A minibinder at the surface of a bacterial PDZ domain-containing protein

A lone tryptophan, set beside a glycine on a helix, marked the binding site on a PDZ domain-containing protein from an Acidobacteriota bacterium. Around it lay alanines, leucines and isoleucines, bordered by charged side chains. All structures and binding effects described here were computed from modelled interfaces, and none was measured.

Target sequence: MPRRNAASRRIGLPGITELRAGEEVIRVNNSRIPHRKILAALEAGWKNEQPGGLVEIYRTRVMPVKTRTIQLLGHKSSPRIVNTLLGYEVQAAYKRVHCPDIVTARYLKLFTEIGCRSIRIPYDPTVTAGLLPAMEASVERVRSGVARLFPENRAVRTYVLRRIYRCLRDQLRKLQPAPPAAPAAEDEP

Starting binder sequence: DDDEADKGLTPEERDARDTLYLRKNAGVFAEIFPGVKGFKSFLKKFELSPENEQLVLAAFKKALAQ

Predicted complex (target, then binder):
């Protein structure tokens, strides 16, 4: 026998949520948390721990090996990989970067999506291929988490994801060595 | 739109709402925050009652262990 049918409308009324405070049930209109509160909290949390594992993989598995620096497209549009006669292209908006193989294309696509302006990539494509699944999974967990936190608001998902990507690229930039000092002018005639 | 979310809520009602939301999503937060340190900093912004804060932390730690 149900203990309480307090309001005949409790289960069918939009915007009404029953909240539990200890042993009490509280009814609340507009039970949504303000998005600005959630965003501020996320940023506070990320000051102490980086989202996902991408930066850690890059620091420990990419930076110590022989690498080269690649200039990226530098914007946050949705990059894609296109097959070409001579290999692959990573395309974003009206810009493109040729890639001789799919491994390089996947690597560049990942960091282009994050919005990095440059990134180091291992010379050895076998190393890159071994790291890609974990790197891609780390970013996918973040994207999936954001989608689950804000399932009905694409604008908020996009905004939150852009803020997360800013955090990631700022941390990746900090791993770059300081620019080398300019050569001394002693080679003047 | 965010202003309407808090409209008419007492501090106790906001605490209960936030606690329910955070416990419901503990699994997602465990995927986003790799450890307790970052999640505690995240959680402080909600200024939950000590009892409710511990409930949320317990849910997070349980999800993190999975």
């Amino acid at each position: 026998m149900p203990r309480r049918n307090a309001a005949s409308r409790r289960i069918g009324l939009p915007g009404i949520t029953e909240l539990r405070a200890g042993e009490e049930v509280i009814r609340v209109n507009n039970s949504r948390i303000p998005h600005r509160k959630i965003l501020a909290a996320l940023e506070a949390g990320w000051k102490n721990e980086q989202p996902g594992g991408l930066v850690e993989i890059y620091r420990t598995r990419v930076m110590p090996v022989k690498t080269r620096t690649i200039q990226l497209l530098g914007h946050k549009s949705s990059p894609r990989i296109v097959n070409t006669l001579l290999g692959y292209e990573v395309q974003a908006a009206y810009k493109r970067v040729h890639c001789p193989d799919i491994v390089t294309a996947r690597y560049l696509k990942l960091f282009t999506e994050i919005g990095c302006r440059s990134i180091r990539i291992p010379y050895d494509p076998t190393v890159t291929a071994g790291l890609l699944p974990a790197m891609e999974a780390s970013v996918e967990r973040v994207r999936s988490g954001v989608a689950r936190l804000f399932p009905e608001n694409r604008a908020v998902r996009t905004y939150v994801l852009r803020r997360i990507y800013r955090c990631l690229r700022d941390q990746l930039r900090k791993l770059q060595p300081a620019p080398p000092a300019a050569p001394a002018a002693e080679d003047e005639p | 739109d965010d202003d309407e979310a808090d409209k008419g809520l007492t501090p106790e009602e906001r605490d209960a709402r936030d606690t329910l939301y955070l416990r419901k999503n503990a699994g997602v937060f465990a995927e986003i925050f790799p450890g307790v340190k970052g999640f505690k900093s995240f959680l402080k912004k909600f200024e939950l009652s000590p009892e409710n804060e511990q409930l949320v932390l317990a849910a997070f730690k349980k999800a993190l262990a999975q």

The 66-residue binder met the target's R32 to R36 segment with its first helix. Its second helix ran from target L19 to R148, the following loop covered the tryptophan, W46, and its third helix lay against target A41.

The first mutant combined D6->L, E31->A and F46->Y, and was predicted to underperform the starting design by a wide margin. Binder D6 had rested on target P34, binder E31 had paired with target R148, and binder F46 had lain against target I33, K37 and A41. No reliable pose emerged, so the loss of a salt bridge was only one possible cause. The starting design remained the incumbent.

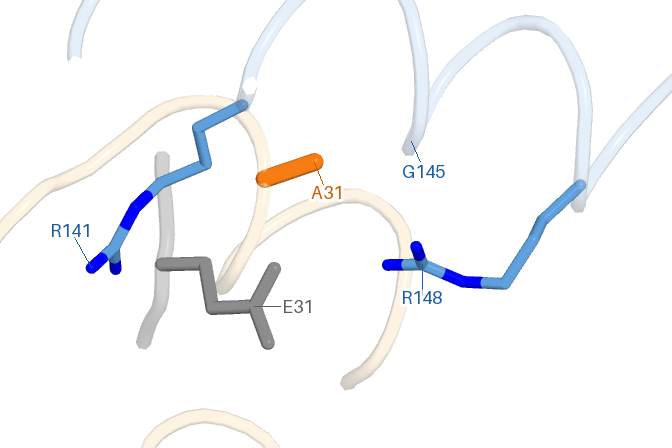
E31->A near target R141, G145 and R148, with the old side chain gray, the new one orange and target residues blue. The close-ups each come from a single predicted structure, whose polar contacts are dashed; the text goes by what most predictions agree on, which may be fewer bonds.

When the binder carried R17->L and F42->L, its predicted affinity fell. Binder R17, on the second helix, had hydrogen-bonded to the backbone of target R32, which a leucine side chain cannot do, and its replacement only grazed target V28. On the third helix, the new leucine touched target A41 but no longer target L42. The pose also shifted, and both mutations were dropped.

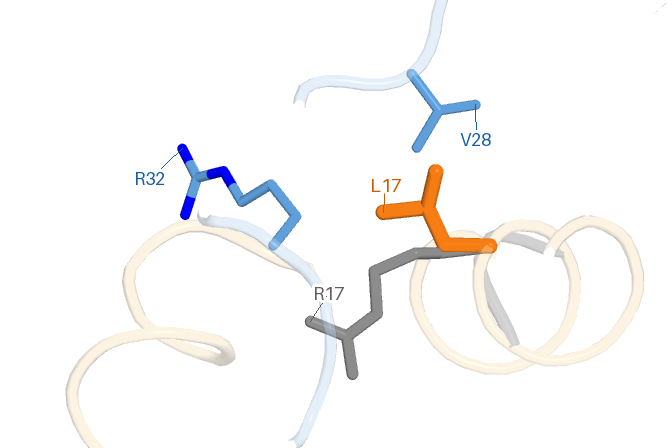
R17->L near target V28 and R32, with the old binder laid onto the new pose.

Following Y21->S and F33->H, modelled binding was sharply reduced. Binder Y21 had covered target I33 and I38, while binder F33 had reached from the loop to target L42, G45 and W46. The mutant could not be placed with confidence. Smaller or more polar side chains probably suited these nonpolar patches poorly.

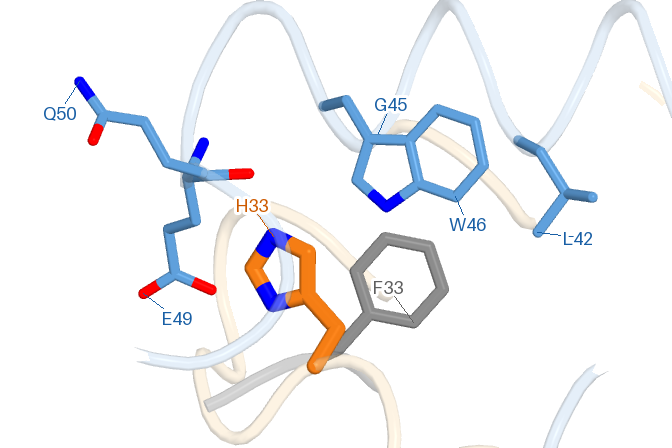
F33->H, overlaid on the earlier pose, near target L42, G45 and W46.

With R17->M, F33->H and F39->W, the binder's computed hold loosened greatly, leaving no dependable pose. Methionine lacked the hydrogen-bonding group of arginine, and histidine again brought a polar ring to the position facing target W46. Binder F39 had only brushed target E49, and the effect of enlarging it could not be separated from the rest.

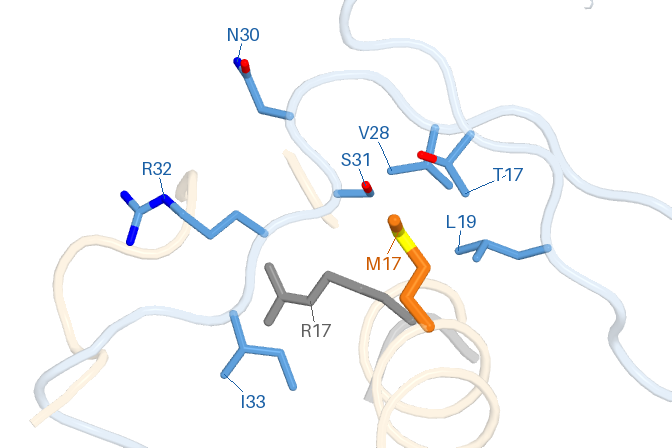
R17->M, overlaid on the earlier pose, near target L19, V28, R32 and I33.

The predicted affinity of the mutant bearing D2->V, R17->P and F29->A decreased steeply. Binder D2 had formed a salt bridge with target R32 and hydrogen bonds to the backbone of target H35 and R36, none of which a valine side chain could supply. Binder F29 had leaned on target L149. No convincing complex formed, perhaps because these contacts were lost or because proline strained the second helix.

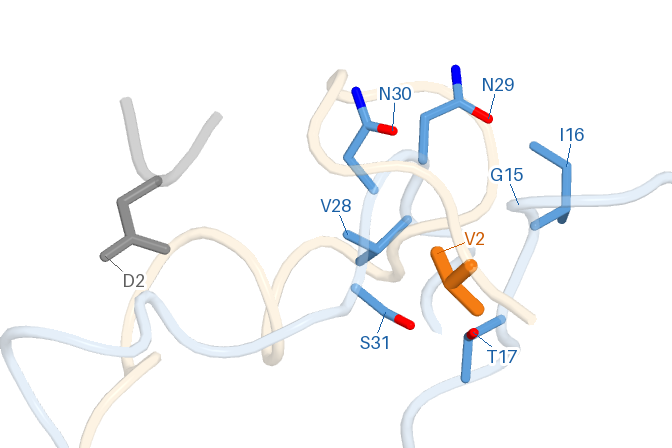
D2->V, overlaid on the earlier pose, near target T17, V28, N29 and N30.

Introducing E13->K, F29->Y and F46->A brought a large decline in computed binding. Binder E13 had scarcely reached target V28, whereas the two phenylalanines had rested on target L149 and on target I33, K37 and A41, respectively. The new pose was uncertain, but removing the ring at binder position 46 plausibly left that second patch uncovered.

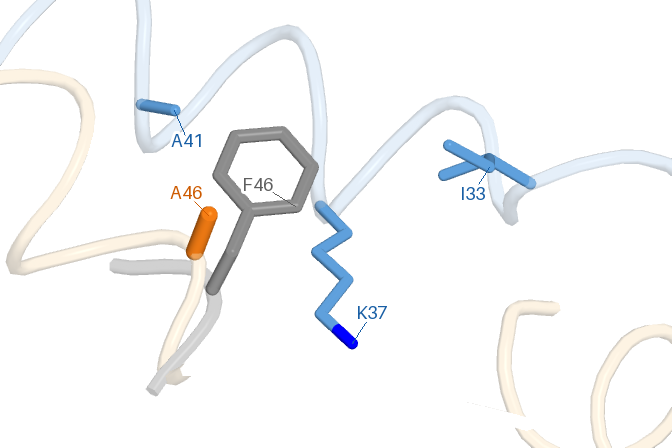
F46->A, overlaid on the earlier pose, near target I33, K37 and A41.

With A16->L, V28->D and S41->T in place, the modelled binder fell behind the incumbent. Binder L16 lost the contact that alanine had made with target L19, and binder T41 touched target A44 and G45 instead of hydrogen-bonding to target N48. Binder D28 formed a salt bridge with target R148, but binder E31 switched from that arginine to target R141. The two acids may have competed for one partner.

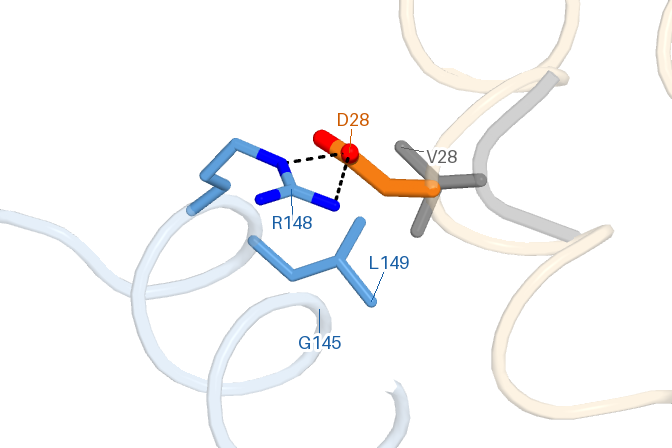
V28->D near target G145, R148 and L149.

Once the binder carried V28->N and E31->D, its predicted affinity rose. Binder N28 still lay against target R148 and L149, as valine had, and added a hydrogen bond to the arginine. The shorter binder D31 kept the salt bridge to target R148 and touched target R141. A neutral amide and an acid apparently shared one arginine well. Elsewhere, binder I32 gained contact with target V146, although binder D1 and D2 lost their bonds to target R32. This mutant became the incumbent.

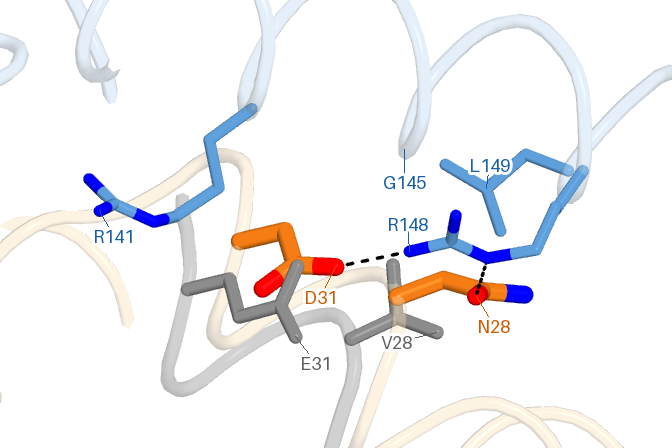
V28->N and E31->D near target R141, G145, R148 and L149.

Following E13->Q, R23->K and K24->Q, computed binding was enhanced. All three lay on the second helix, where only E13 had even grazed the target, and none of the replacements made a persistent contact. Binder R17 also lost its hydrogen bond to target R32 in this model. The contacts did not explain the gain, but all three mutations were carried forward.

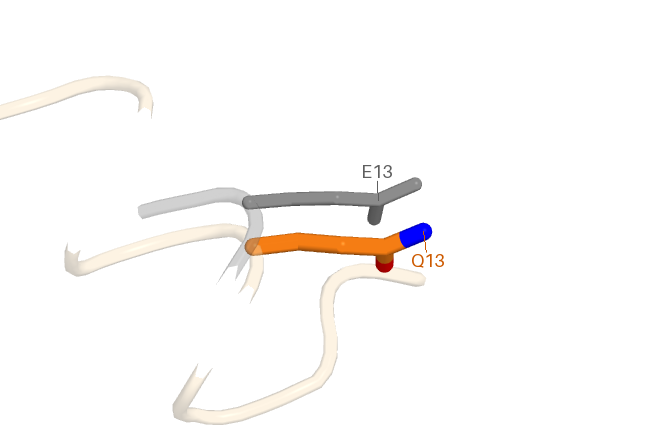
E13->Q, with no target residue close enough to be drawn.

With K7->L and F46->Y, the predicted hold on the target became much looser, and no trustworthy pose remained. Binder K7, in a loop, had made no lasting contact, so suspicion fell on position 46. Tyrosine there had now accompanied two large losses, suggesting that its hydroxyl fitted poorly against the largely nonpolar surface around target I33 and A41.

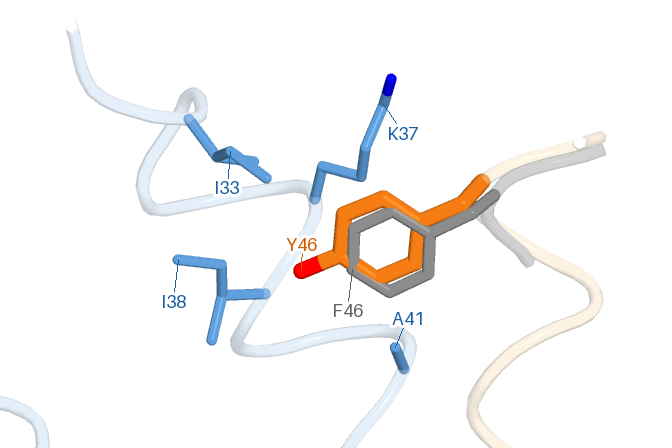
F46->Y, overlaid on the earlier pose, near target I33, K37, I38 and A41.

For the mutant with A16->I and I32->D, modelled affinity decreased sharply. Binder A16 had no regular partner in the incumbent, but binder I32 sat against target G145 and V146, with a backbone hydrogen bond to target W46. Burying a carboxylate there would be expected to cost hydration, a likely reason that the mutant found no clear placement.

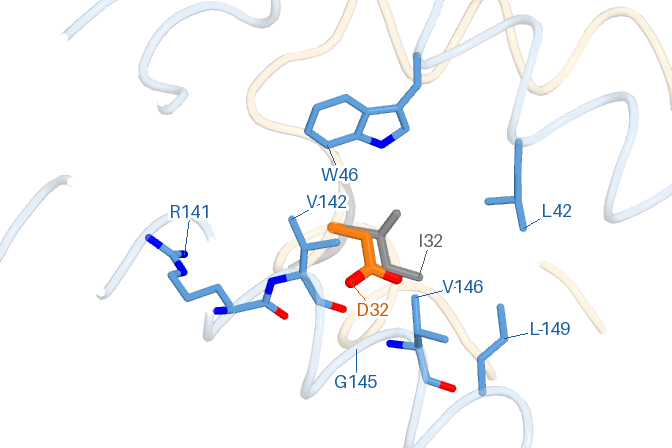
I32->D, overlaid on the earlier pose, near target W46, V142, G145 and V146.

Introducing D2->N, Q24->A and F42->H gave a steep decline in predicted binding, with no credible pose. In the incumbent, binder D2 had paired with target R36 and bonded to the neighbouring backbone, while binder F42 had covered target A41 and L42. Binder Q24 had no consistent contact. Either the lost charge or the more polar ring could have contributed.

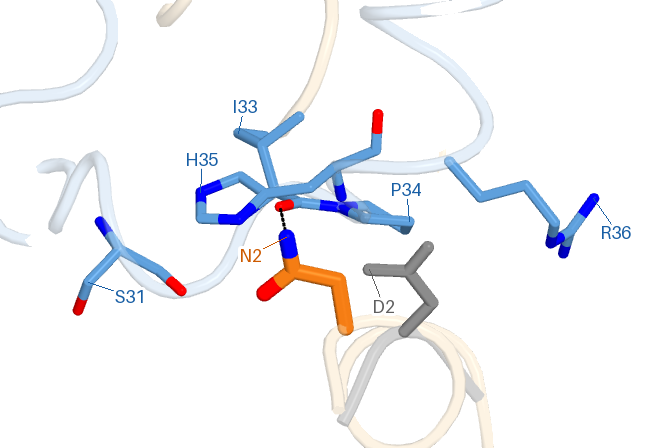
D2->N near target P34, H35 and R36.

With S41->T and F42->L in place, the binder was predicted to outbind the incumbent. Serine had only skimmed target A44 and G45, whereas threonine, with its extra methyl group, settled against both and hydrogen-bonded to target N48. Leucine preserved the nonpolar contacts of phenylalanine with target A41 and L42. Both mutations were kept. Each had appeared earlier in a losing mutant, which suggested that companion mutations or a different background had masked their value.

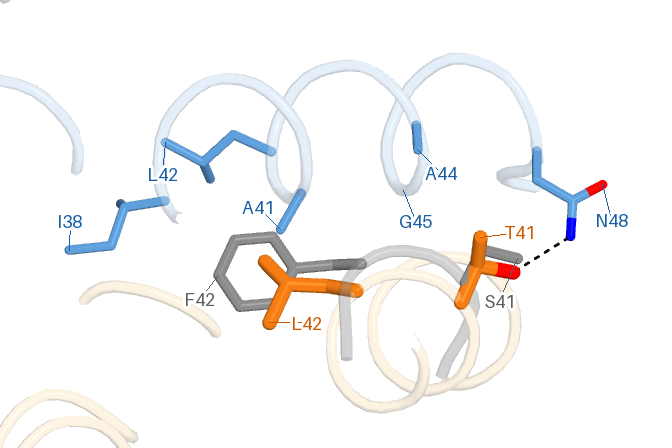
S41->T and F42->L near target A41, L42, A44, G45 and N48.

When the binder carried P34->A and F46->E, its computed affinity fell far below the incumbent's. Binder P34 had nestled against target W46, E49 and G52, and binder F46 against target K37, I38 and A41. The mutant's position was unresolved. Alanine may have slackened the loop, and glutamate was probably a poor substitute for a nonpolar ring, even near a lysine.

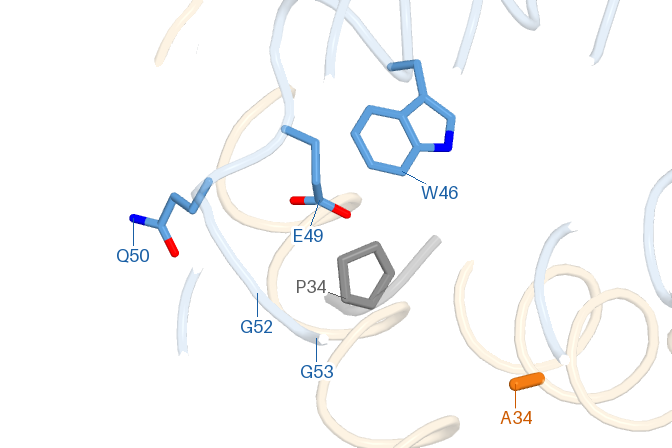
P34->A, overlaid on the earlier pose, near target W46, E49 and G52.

Following Y21->F, P34->Y and G38->L, predicted binding was greatly reduced, and no pose could be assigned with assurance. Binder Y21, beside target I33 and I38, lost only a hydroxyl. The other mutations added bulk where the binder ran close to the target, with binder G38 making a backbone hydrogen bond to target E49. Crowding was therefore a plausible cause.

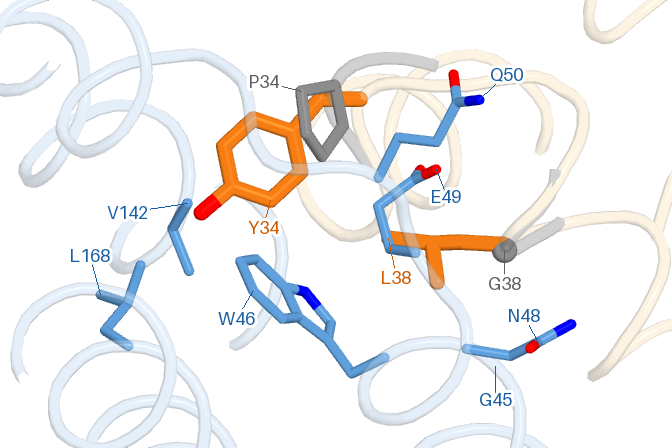
P34->Y and G38->L, overlaid on the earlier pose, near target G45, W46, N48 and E49.

With R17->F and G38->Y, the modelled hold loosened severely. In the incumbent, binder R17 had stretched across target L19, V28, I33 and P34 and again bonded to the backbone of target R32. Phenylalanine reached only target V28 and R32. Binder Y38 pressed against target G45 and E49 without the backbone hydrogen bond of glycine. The pose shifted and binder P34 lost target E49 and G52, as though the larger side chain had wedged the loop away.

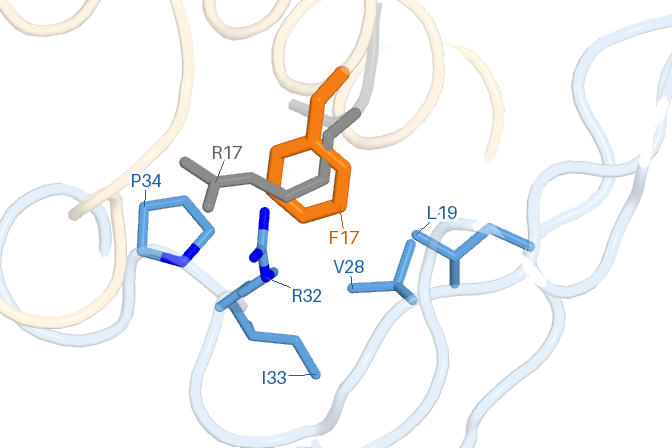
R17->F near target L19, V28, R32, I33 and P34.

The best design carried E13->Q, R23->K, K24->Q, V28->N, E31->D, S41->T and F42->L. It was predicted to bind far better than the starting design, and its interface was modelled with confidence.

Final binder sequence: DDDEADKGLTPEQRDARDTLYLKQNAGNFADIFPGVKGFKTLLKKFELSPENEQLVLAAFKKALAQ

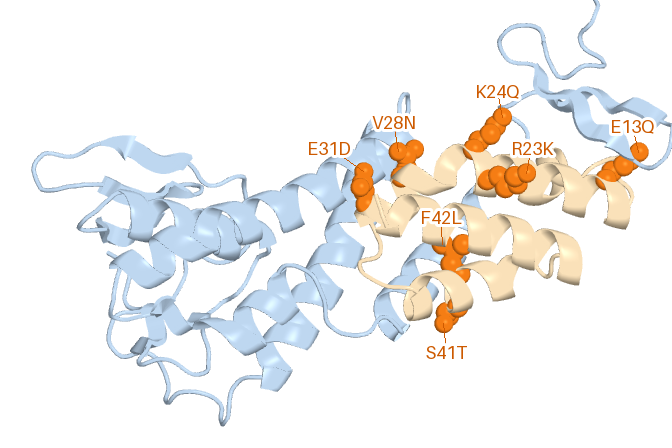
The final complex, with the target pale blue, the binder pale orange and side chains that differ from the start as orange spheres.

The predictions favored a nonpolar centre, with binder I32, F33 and P34 around target W46, and binder Y21, F29, L42 and F46 covering the adjoining helical surfaces. Leucine sufficed at binder position 42 when paired with threonine at 41, and glycine at 38 allowed a close backbone approach to target E49. At the rim they favored specific polar partners: binder N28 and D31 for target R148, and binder D2 and R17 for the target backbone between R32 and K37.

They disfavored designs with polar or charged replacements at binder positions 32, 33 and 42, bulky residues at 38, or any of the substitutions tried for binder D2, R17, P34 and F46. Because every mutant combined several mutations, these preferences remained inferences, best supported at binder positions 17 and 46, where varied replacements repeatedly accompanied weaker predicted binding.